A leucine near the start of the target chain sits on a helix, crowded by side chains from all three binding loops (CDRs) of a nanobody. The target is a transcriptional regulator from Burkholderia multivorans, possibly just one domain of it. Every structure and effect here comes from comparing computer predictions, not from measurement.

Target: MDILTYLSIRNTPQADFAKALGVSQGLVCQWIKKRRPVAADRCVSIERVTGGAVGRRDLRPDDWHLIWPELAEPAKEGA

Starting nanobody: QVQLVETGGGLVQAGGSLRLSCVASGGTDSILITGWFRQAPGKERDFVAGIRMSNGNTYYQDSVKGRFTISRDNAKNTVYLQMNSLKPEDTAVYYCKARVDPGEGSTYLEEVWGRGTLVTVSS

Predicted starting complex, target first:
């Protein structure tokens, strides 16, 4: 799911999410509004903080398999 | 600005059905996501279902999957929650919630809640 959906489902204030990641509320808002792409290292941090609910594929839908080609490998099913 | 009004609550027997409506007014084009939450006595408000307004994607709490369906009618600015196979554990006040984009310069999204509608499921 995307960041907006995650925060809405969890009823999480945007400020609390920003604090958990060590970023500004404004940066989170820019990600939600798609004004700025989420950097690759931030994608990993977001995936960890959300327990996988917001994944690297969700954050980088256009280029995730260029950044993390291992996520496309079929031998990883079942994990 | 955005206001939400829930209707459709009531008393129903276990196994029955209800349809809740959430009618939005005031700046409805700014609504990004609409959802339903519920609060049983002595509990926190818990997520039930949500719909992403941009693409129509839906999300459900595990305990309601297959029983509840969220949908929308954009012409009426209304989001529905169809609740089937109701259980006594579904008894709660149901709230509609929206996250709203207040404008281009904003560093936050607004949250709007309805006043709630009571659903009672008798055994």
């Amino acid at each position: 799911m995307d960041i907006l959906t995650y925060l809405s489902i969890r009823n999480t204030p945007q400020a609390d999410f920003a604090k958990a990641l060590g970023v500004s509320q404004g940066l989170v808002c820019q990600w939600i509004k798609k004004r700025r792409p989420v950097a690759a290292d931030r994608c990993v941090s977001i995936e960890r903080v959300t327990g996988g609910a917001v994944g690297r594929r969700d954050l980088r839908p256009d280029d995730w398999h260029l950044i993390w080609p291992e996520l496309a490998e079929p031998a990883k099913e079942g994990a | 600005q955005v206001q939400l009004v829930e209707t459709g609550g009531g008393l129903v027997q276990a196994g029955g059905s209800l349809r809740l409506s959430c009618v939005a007014s005031g700046g409805t084009d700014s609504i990004l996501i609409t959802g339903w939450f519920r609060q049983a006595p002595g509990k926190e408000r818990d997520f039930v279902a949500g719909i992403r307004m941009s693409n129509g994607n839906t999300y459900y709490q595990d305990s309601v999957k297959g029983r509840f369906t969220i949908s929308r009618d954009n012409a009426k600015n209304t989001v529905y929650l169809q609740m089937n196979s109701l259980k006594p554990e579904d008894t709660a006040v149901y709230y509609c919630k929206a996250r709203v984009d207040p404008g281009e310069g904003s560093t936050y999204l607004e949250e709007v809640w309805g006043r709630g509608t009571l659903v009672t499921v008798s055994s």

Numbering runs sequentially along each chain, not by an antibody scheme. That leucine is the target's L4, and its helix also carries T5, L7, S8 and I9. The binder's long CDR3 reaches further, to target Q14, G26, I32 and K33. Each round makes substitutions in the working design, the best binder so far, and is judged against it.

What do R52L in CDR2 and E104P in CDR3 do together?

Prediction: The pair is advantageous and becomes the working design. L52 gives up arginine's salt bridge with target D2 but still rests against target L4, a natural partner for leucine. E104 only grazed target K33 and R35, and proline makes no steady contact, though it may stiffen the loop. Either change could be responsible.

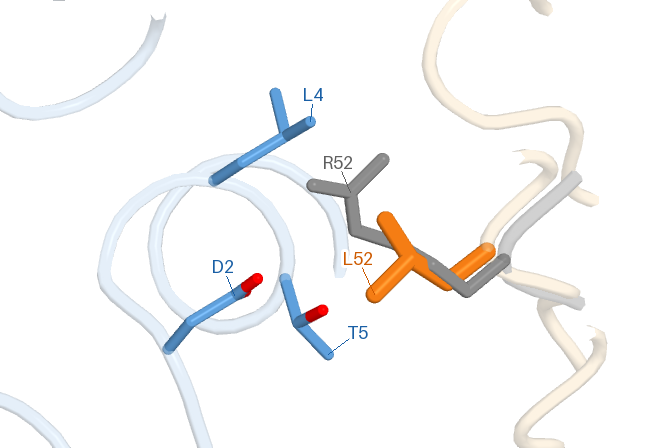
R52L beside target D2, L4 and T5, with the old side chain gray, the new one orange and the target's residues blue. In every panel, a dashed line is a polar contact in that particular model; the discussion ignores those that don't recur across predictions.

How do Y108N and L109D fare in CDR3?

Prediction: They are severely damaging, leaving no reliable binding pose. Y108 only skimmed the target, whereas L109 lay against target I32 and hydrogen-bonded through its backbone to target Q14. A charged aspartate probably suits that greasy contact poorly.

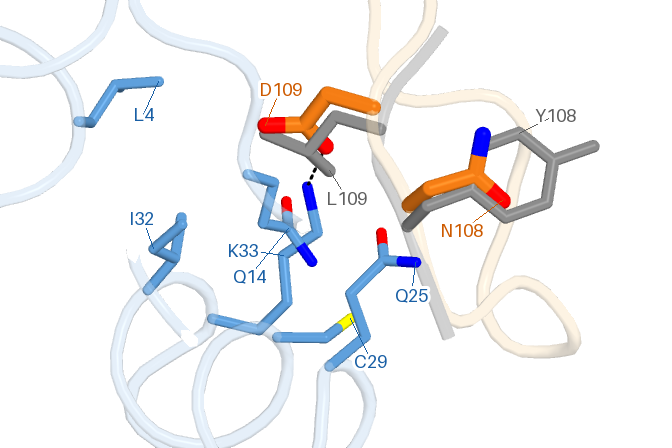
L109D and Y108N with target Q14, Q25, C29 and I32.

What about K97R with D101S, also in CDR3?

Prediction: The damage is large, and the binder has no convincing placement. K97 hydrogen-bonded to target N11, and D101 formed a salt bridge with target K33. Serine cannot supply that charge, and arginine is bulkier than lysine; either may matter.

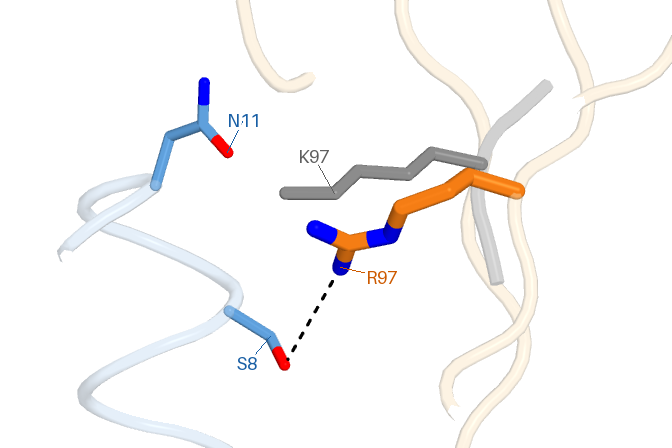
K97R near target S8 and N11.

Suppose I33Y in CDR1 accompanies L109F?

Prediction: This is damaging. Y33 keeps isoleucine's contacts with target T5 and S8 but loses L4. F109 spreads from target I32 onto C29 and K33, while the binder's R99 and D101 lose some packing. The rings may displace their neighbours.

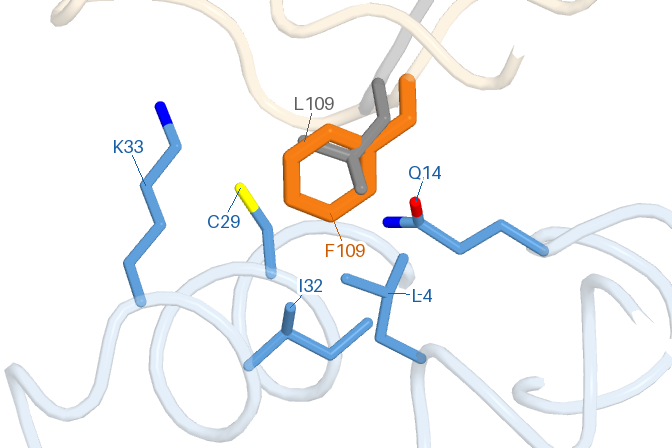
L109F with target Q14, C29, I32 and K33.

What follows from L52I and L109E?

Prediction: The pair is strongly damaging, and no dependable pose emerges. The leucines covered target L4 and I32. Glutamate repeats aspartate's likely mismatch at 109, although the different branching of I52 may contribute.

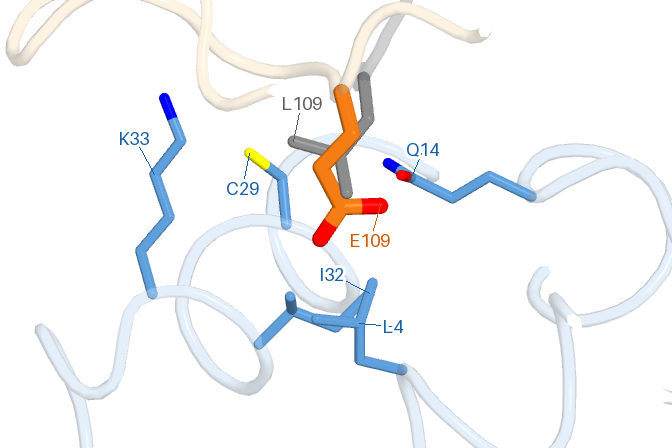
L109E with target L4, Q14 and I32.

How does CDR3 take D101E and E111I?

Prediction: They do heavy damage. E101 retains the salt bridge with target K33, and position 111 merely goes from brushing target N11 and T12 to no steady contact. The contacts do not explain so large a loss.

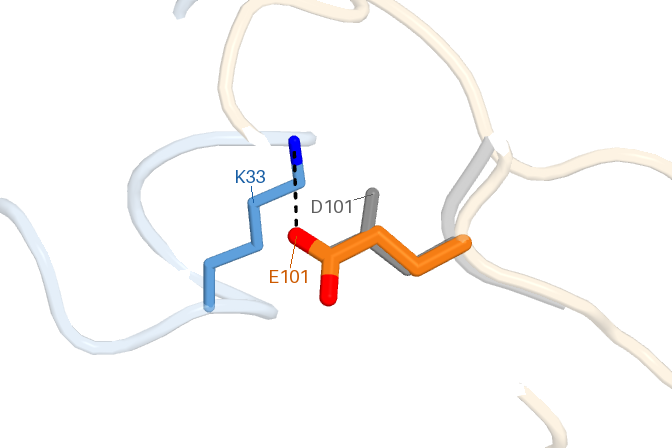
D101E beside target K33.

What happens with L32I in CDR1 and Y59F in CDR2?

Prediction: The result is severely damaging. I32 still meets target L4, and F59 still meets target T5 and I9. Leucine's shape or tyrosine's hydroxyl may matter, but the unchanged contacts cannot say which.

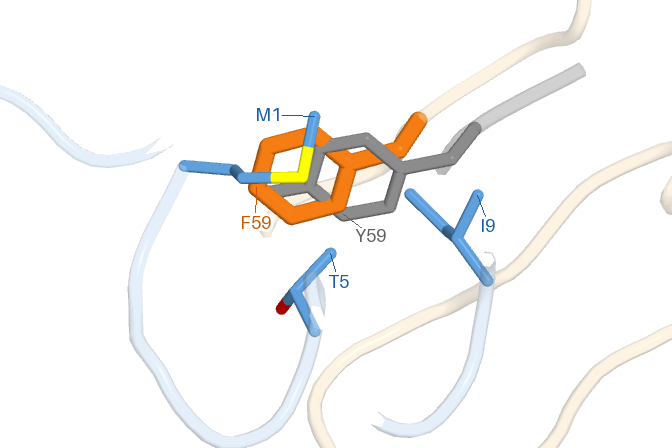
Y59F with target M1, T5 and I9.

And K97R paired with P104I?

Prediction: These are damaging. I104 gains a backbone hydrogen bond to target R35, but R97 trades lysine's bond to target N11 for packing on S8. Nearby, the binder's R99 loses its hydrogen bonds to target L7 and S8, suggesting that the arginines crowd each other.

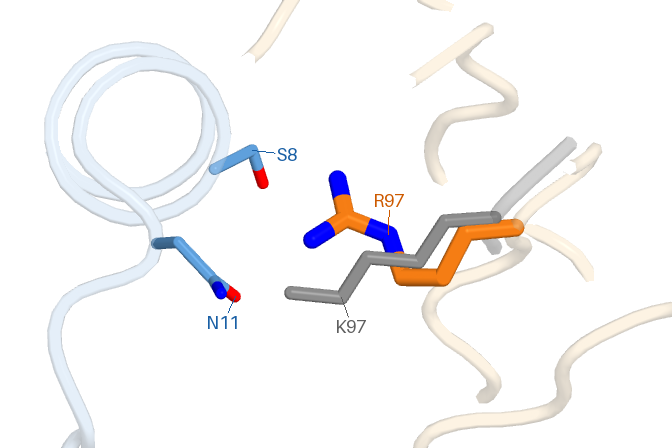
K97R beside target S8 and N11.

Where do Y59N and the CDR3 substitution G103E lead?

Prediction: The combination is damaging. N59 still touches target T5 and I9, but E103 loses glycine's backbone hydrogen bond to target K33, perhaps because the loop needs glycine's flexibility. The binder's F37 also slips off target N11, and its R99 loses the bond to S8.

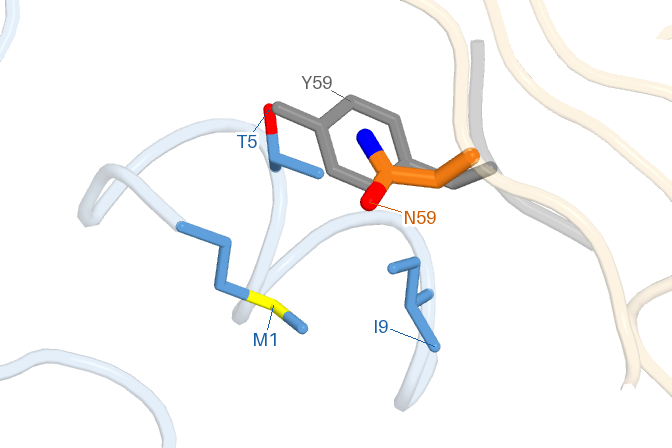
Y59N with target T5 and I9.

What comes of R99F with Y108F?

Prediction: Together they are damaging. F99 covers target L4, L7 and S8 as arginine did, but cannot hydrogen-bond to S8 or the backbone of L7 and T12, a plausible cost. Position 108 stays peripheral, while the binder's T107 lets go of target Q14 and G26.

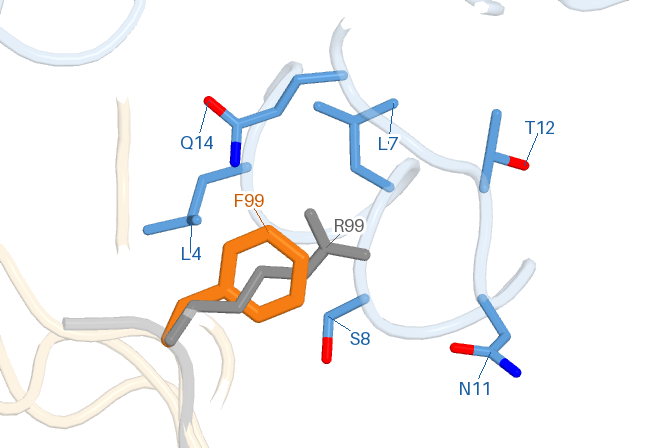
R99F among target L4, L7, S8 and T12.

How about T34V in CDR1 and S106A in CDR3?

Prediction: They are advantageous, and both join the working design. Position 34 makes no steady target contact before or after. S106 grazed target C29 and K33, and alanine grazes only C29. Each change removes a hydroxyl, but the contacts leave the gain unexplained.

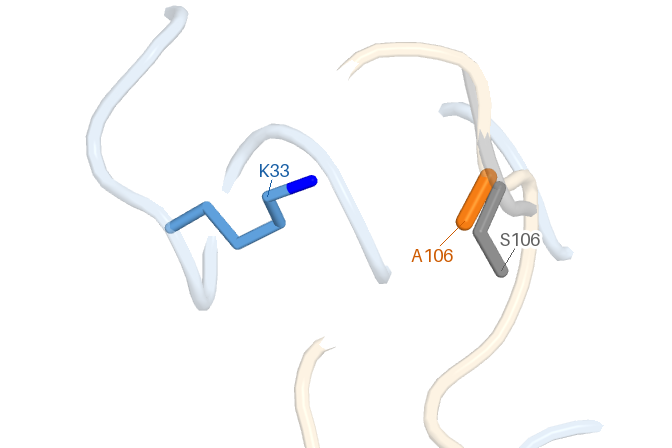
S106A near target K33.

What if L52I comes with T107S in CDR3?

Prediction: This is very damaging. I52 leaves target L4 and only brushes T5. S107 keeps the backbone hydrogen bond to target Q14 but loses threonine's packing and backbone bond with G26. A glycine allows close approach, and threonine's methyl may help fill that space.

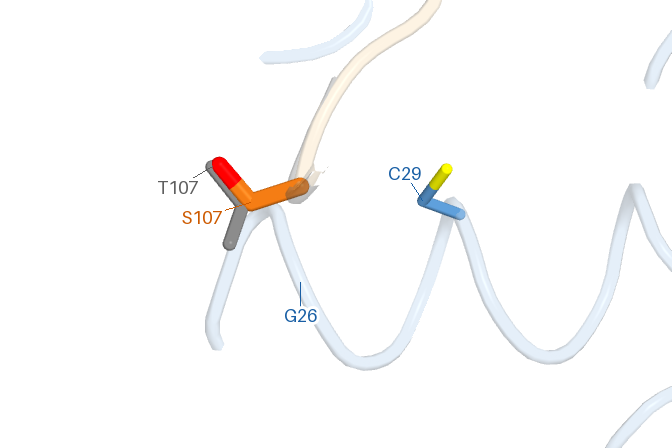
T107S with target G26 and C29.

What is the effect of Y59F plus R99K?

Prediction: Severe damage results. F59 keeps its contacts with target T5 and I9. K99 preserves the positive charge and the packing on target L4, L7 and S8, yet loses arginine's hydrogen bonds. Charge alone seems no substitute for the broad guanidinium group, though F59 may share the blame.

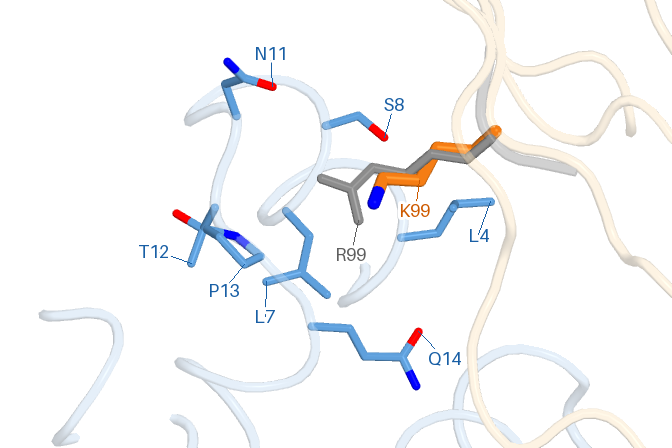
R99K among target L4, L7, S8 and T12.

How do Y59S and L109M compare?

Prediction: They are greatly damaging. Little S59 hardly reaches target T5 and I9, which the tyrosine ring covered. Like phenylalanine, M109 extends beyond target I32 to C29 and K33, and again the binder's R99 loses packing on target S8. A wider reach need not mean a better fit.

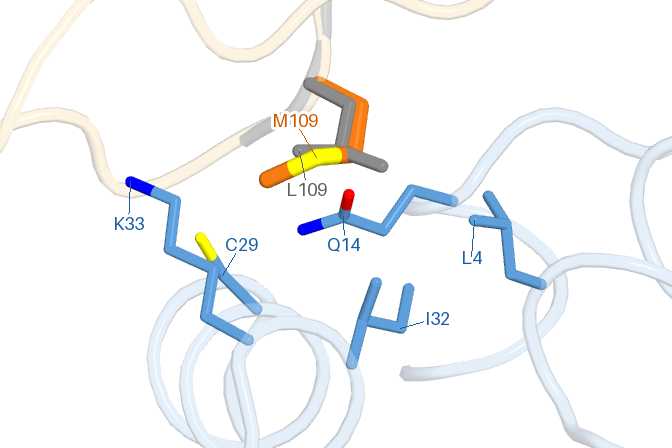
L109M with target C29, I32 and K33.

Now consider R99Q and A106V: what changes?

Prediction: The pair is damaging. Shorter, neutral Q99 keeps only the contact with target L4, and the binder's L52 loses that same leucine. New hydrogen bonds, from V106's backbone to target K33 and from K97 to the backbone of target S8, apparently do not compensate.

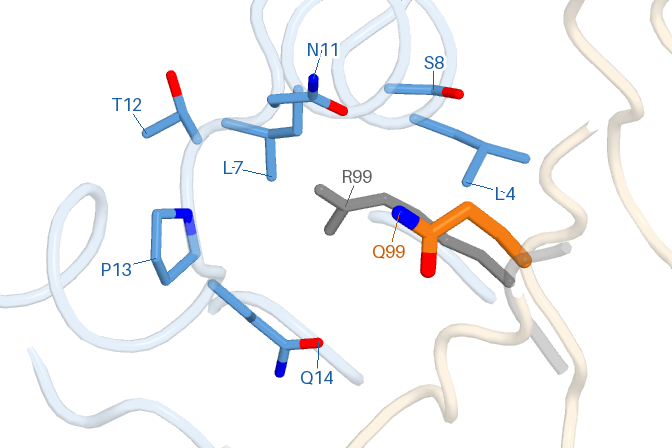
R99Q among target L4, L7, S8 and T12.

What do L32E and R99E bring?

Prediction: They are deeply damaging. Both glutamates touch target L4, placing negative charge against a hydrophobic side chain. E99 also cannot donate arginine's hydrogen bonds to target L7, S8 and T12, and the binder's L52 again leaves target L4.

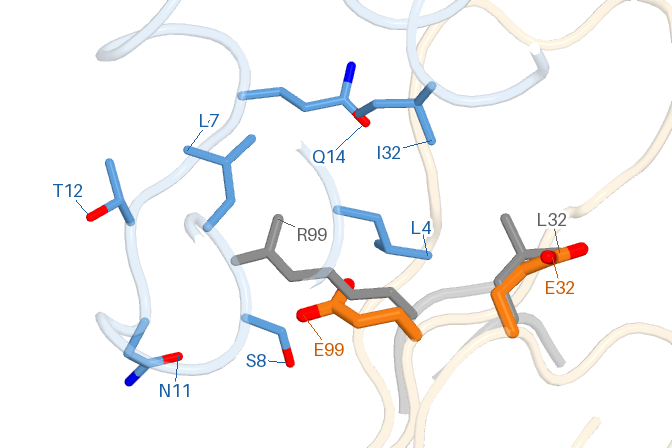
R99E and L32E with target L4, L7, S8 and T12.

How does the design respond to G105Y and Y108R in CDR3?

Prediction: These are advantageous and enter the working design. Position 105 has no steady target contact with either residue, and R108 skims target Q14, Q25 and C29 just as tyrosine did. An effect on loop shape or charge is possible, but these contacts reveal no cause.

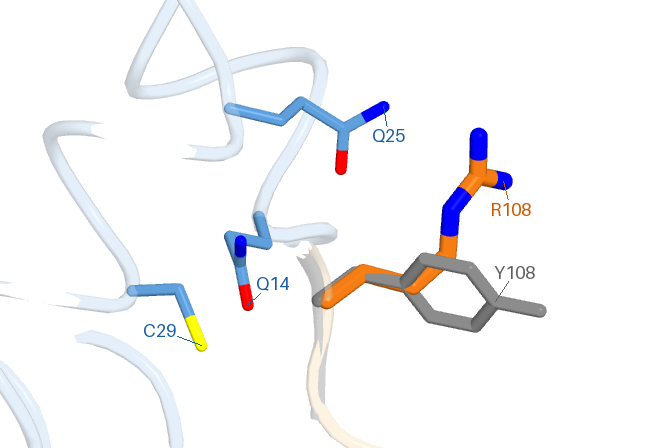
Y108R near target Q14, Q25 and C29.

The best design overall carries T34V, R52L, E104P, G105Y, S106A and Y108R. It is predicted to be far better than the start, with moderate confidence in its modelled interface.

Final nanobody: QVQLVETGGGLVQAGGSLRLSCVASGGTDSILIVGWFRQAPGKERDFVAGILMSNGNTYYQDSVKGRFTISRDNAKNTVYLQMNSLKPEDTAVYYCKARVDPGPYATRLEEVWGRGTLVTVSS

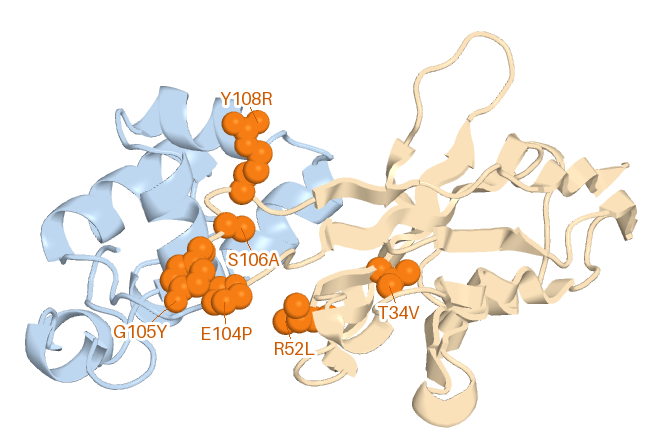
The whole final complex, with the target pale blue, the binder pale orange and side chains that differ from the start as orange spheres.

So what does this target want? The predictions favor hydrophobic cover for its L4 from binder L32, I33 and L52, with Y59 and framework F47 against its I9. They favor arginine at 99, which both packs on the helix and hydrogen-bonds to target S8 and the backbone of L7 and T12. Target N11 takes a hydrogen bond from K97 and packing from framework F37 and W113. Target K33 pairs with D101 and the backbone of G103, while binder T107 and L109 bond through their backbones to target Q14 and rest on G26 and I32.

Because substitutions came in pairs, individual preferences remain inferences. The predictions argue against acids facing target L4 or I32, larger side chains at 33, 97 or 109, and even conservative replacements of Y59, R99, D101 or T107. They favor exploring positions at or beyond the rim, such as 34, 104, 105, 106 and 108, while keeping the central contacts intact.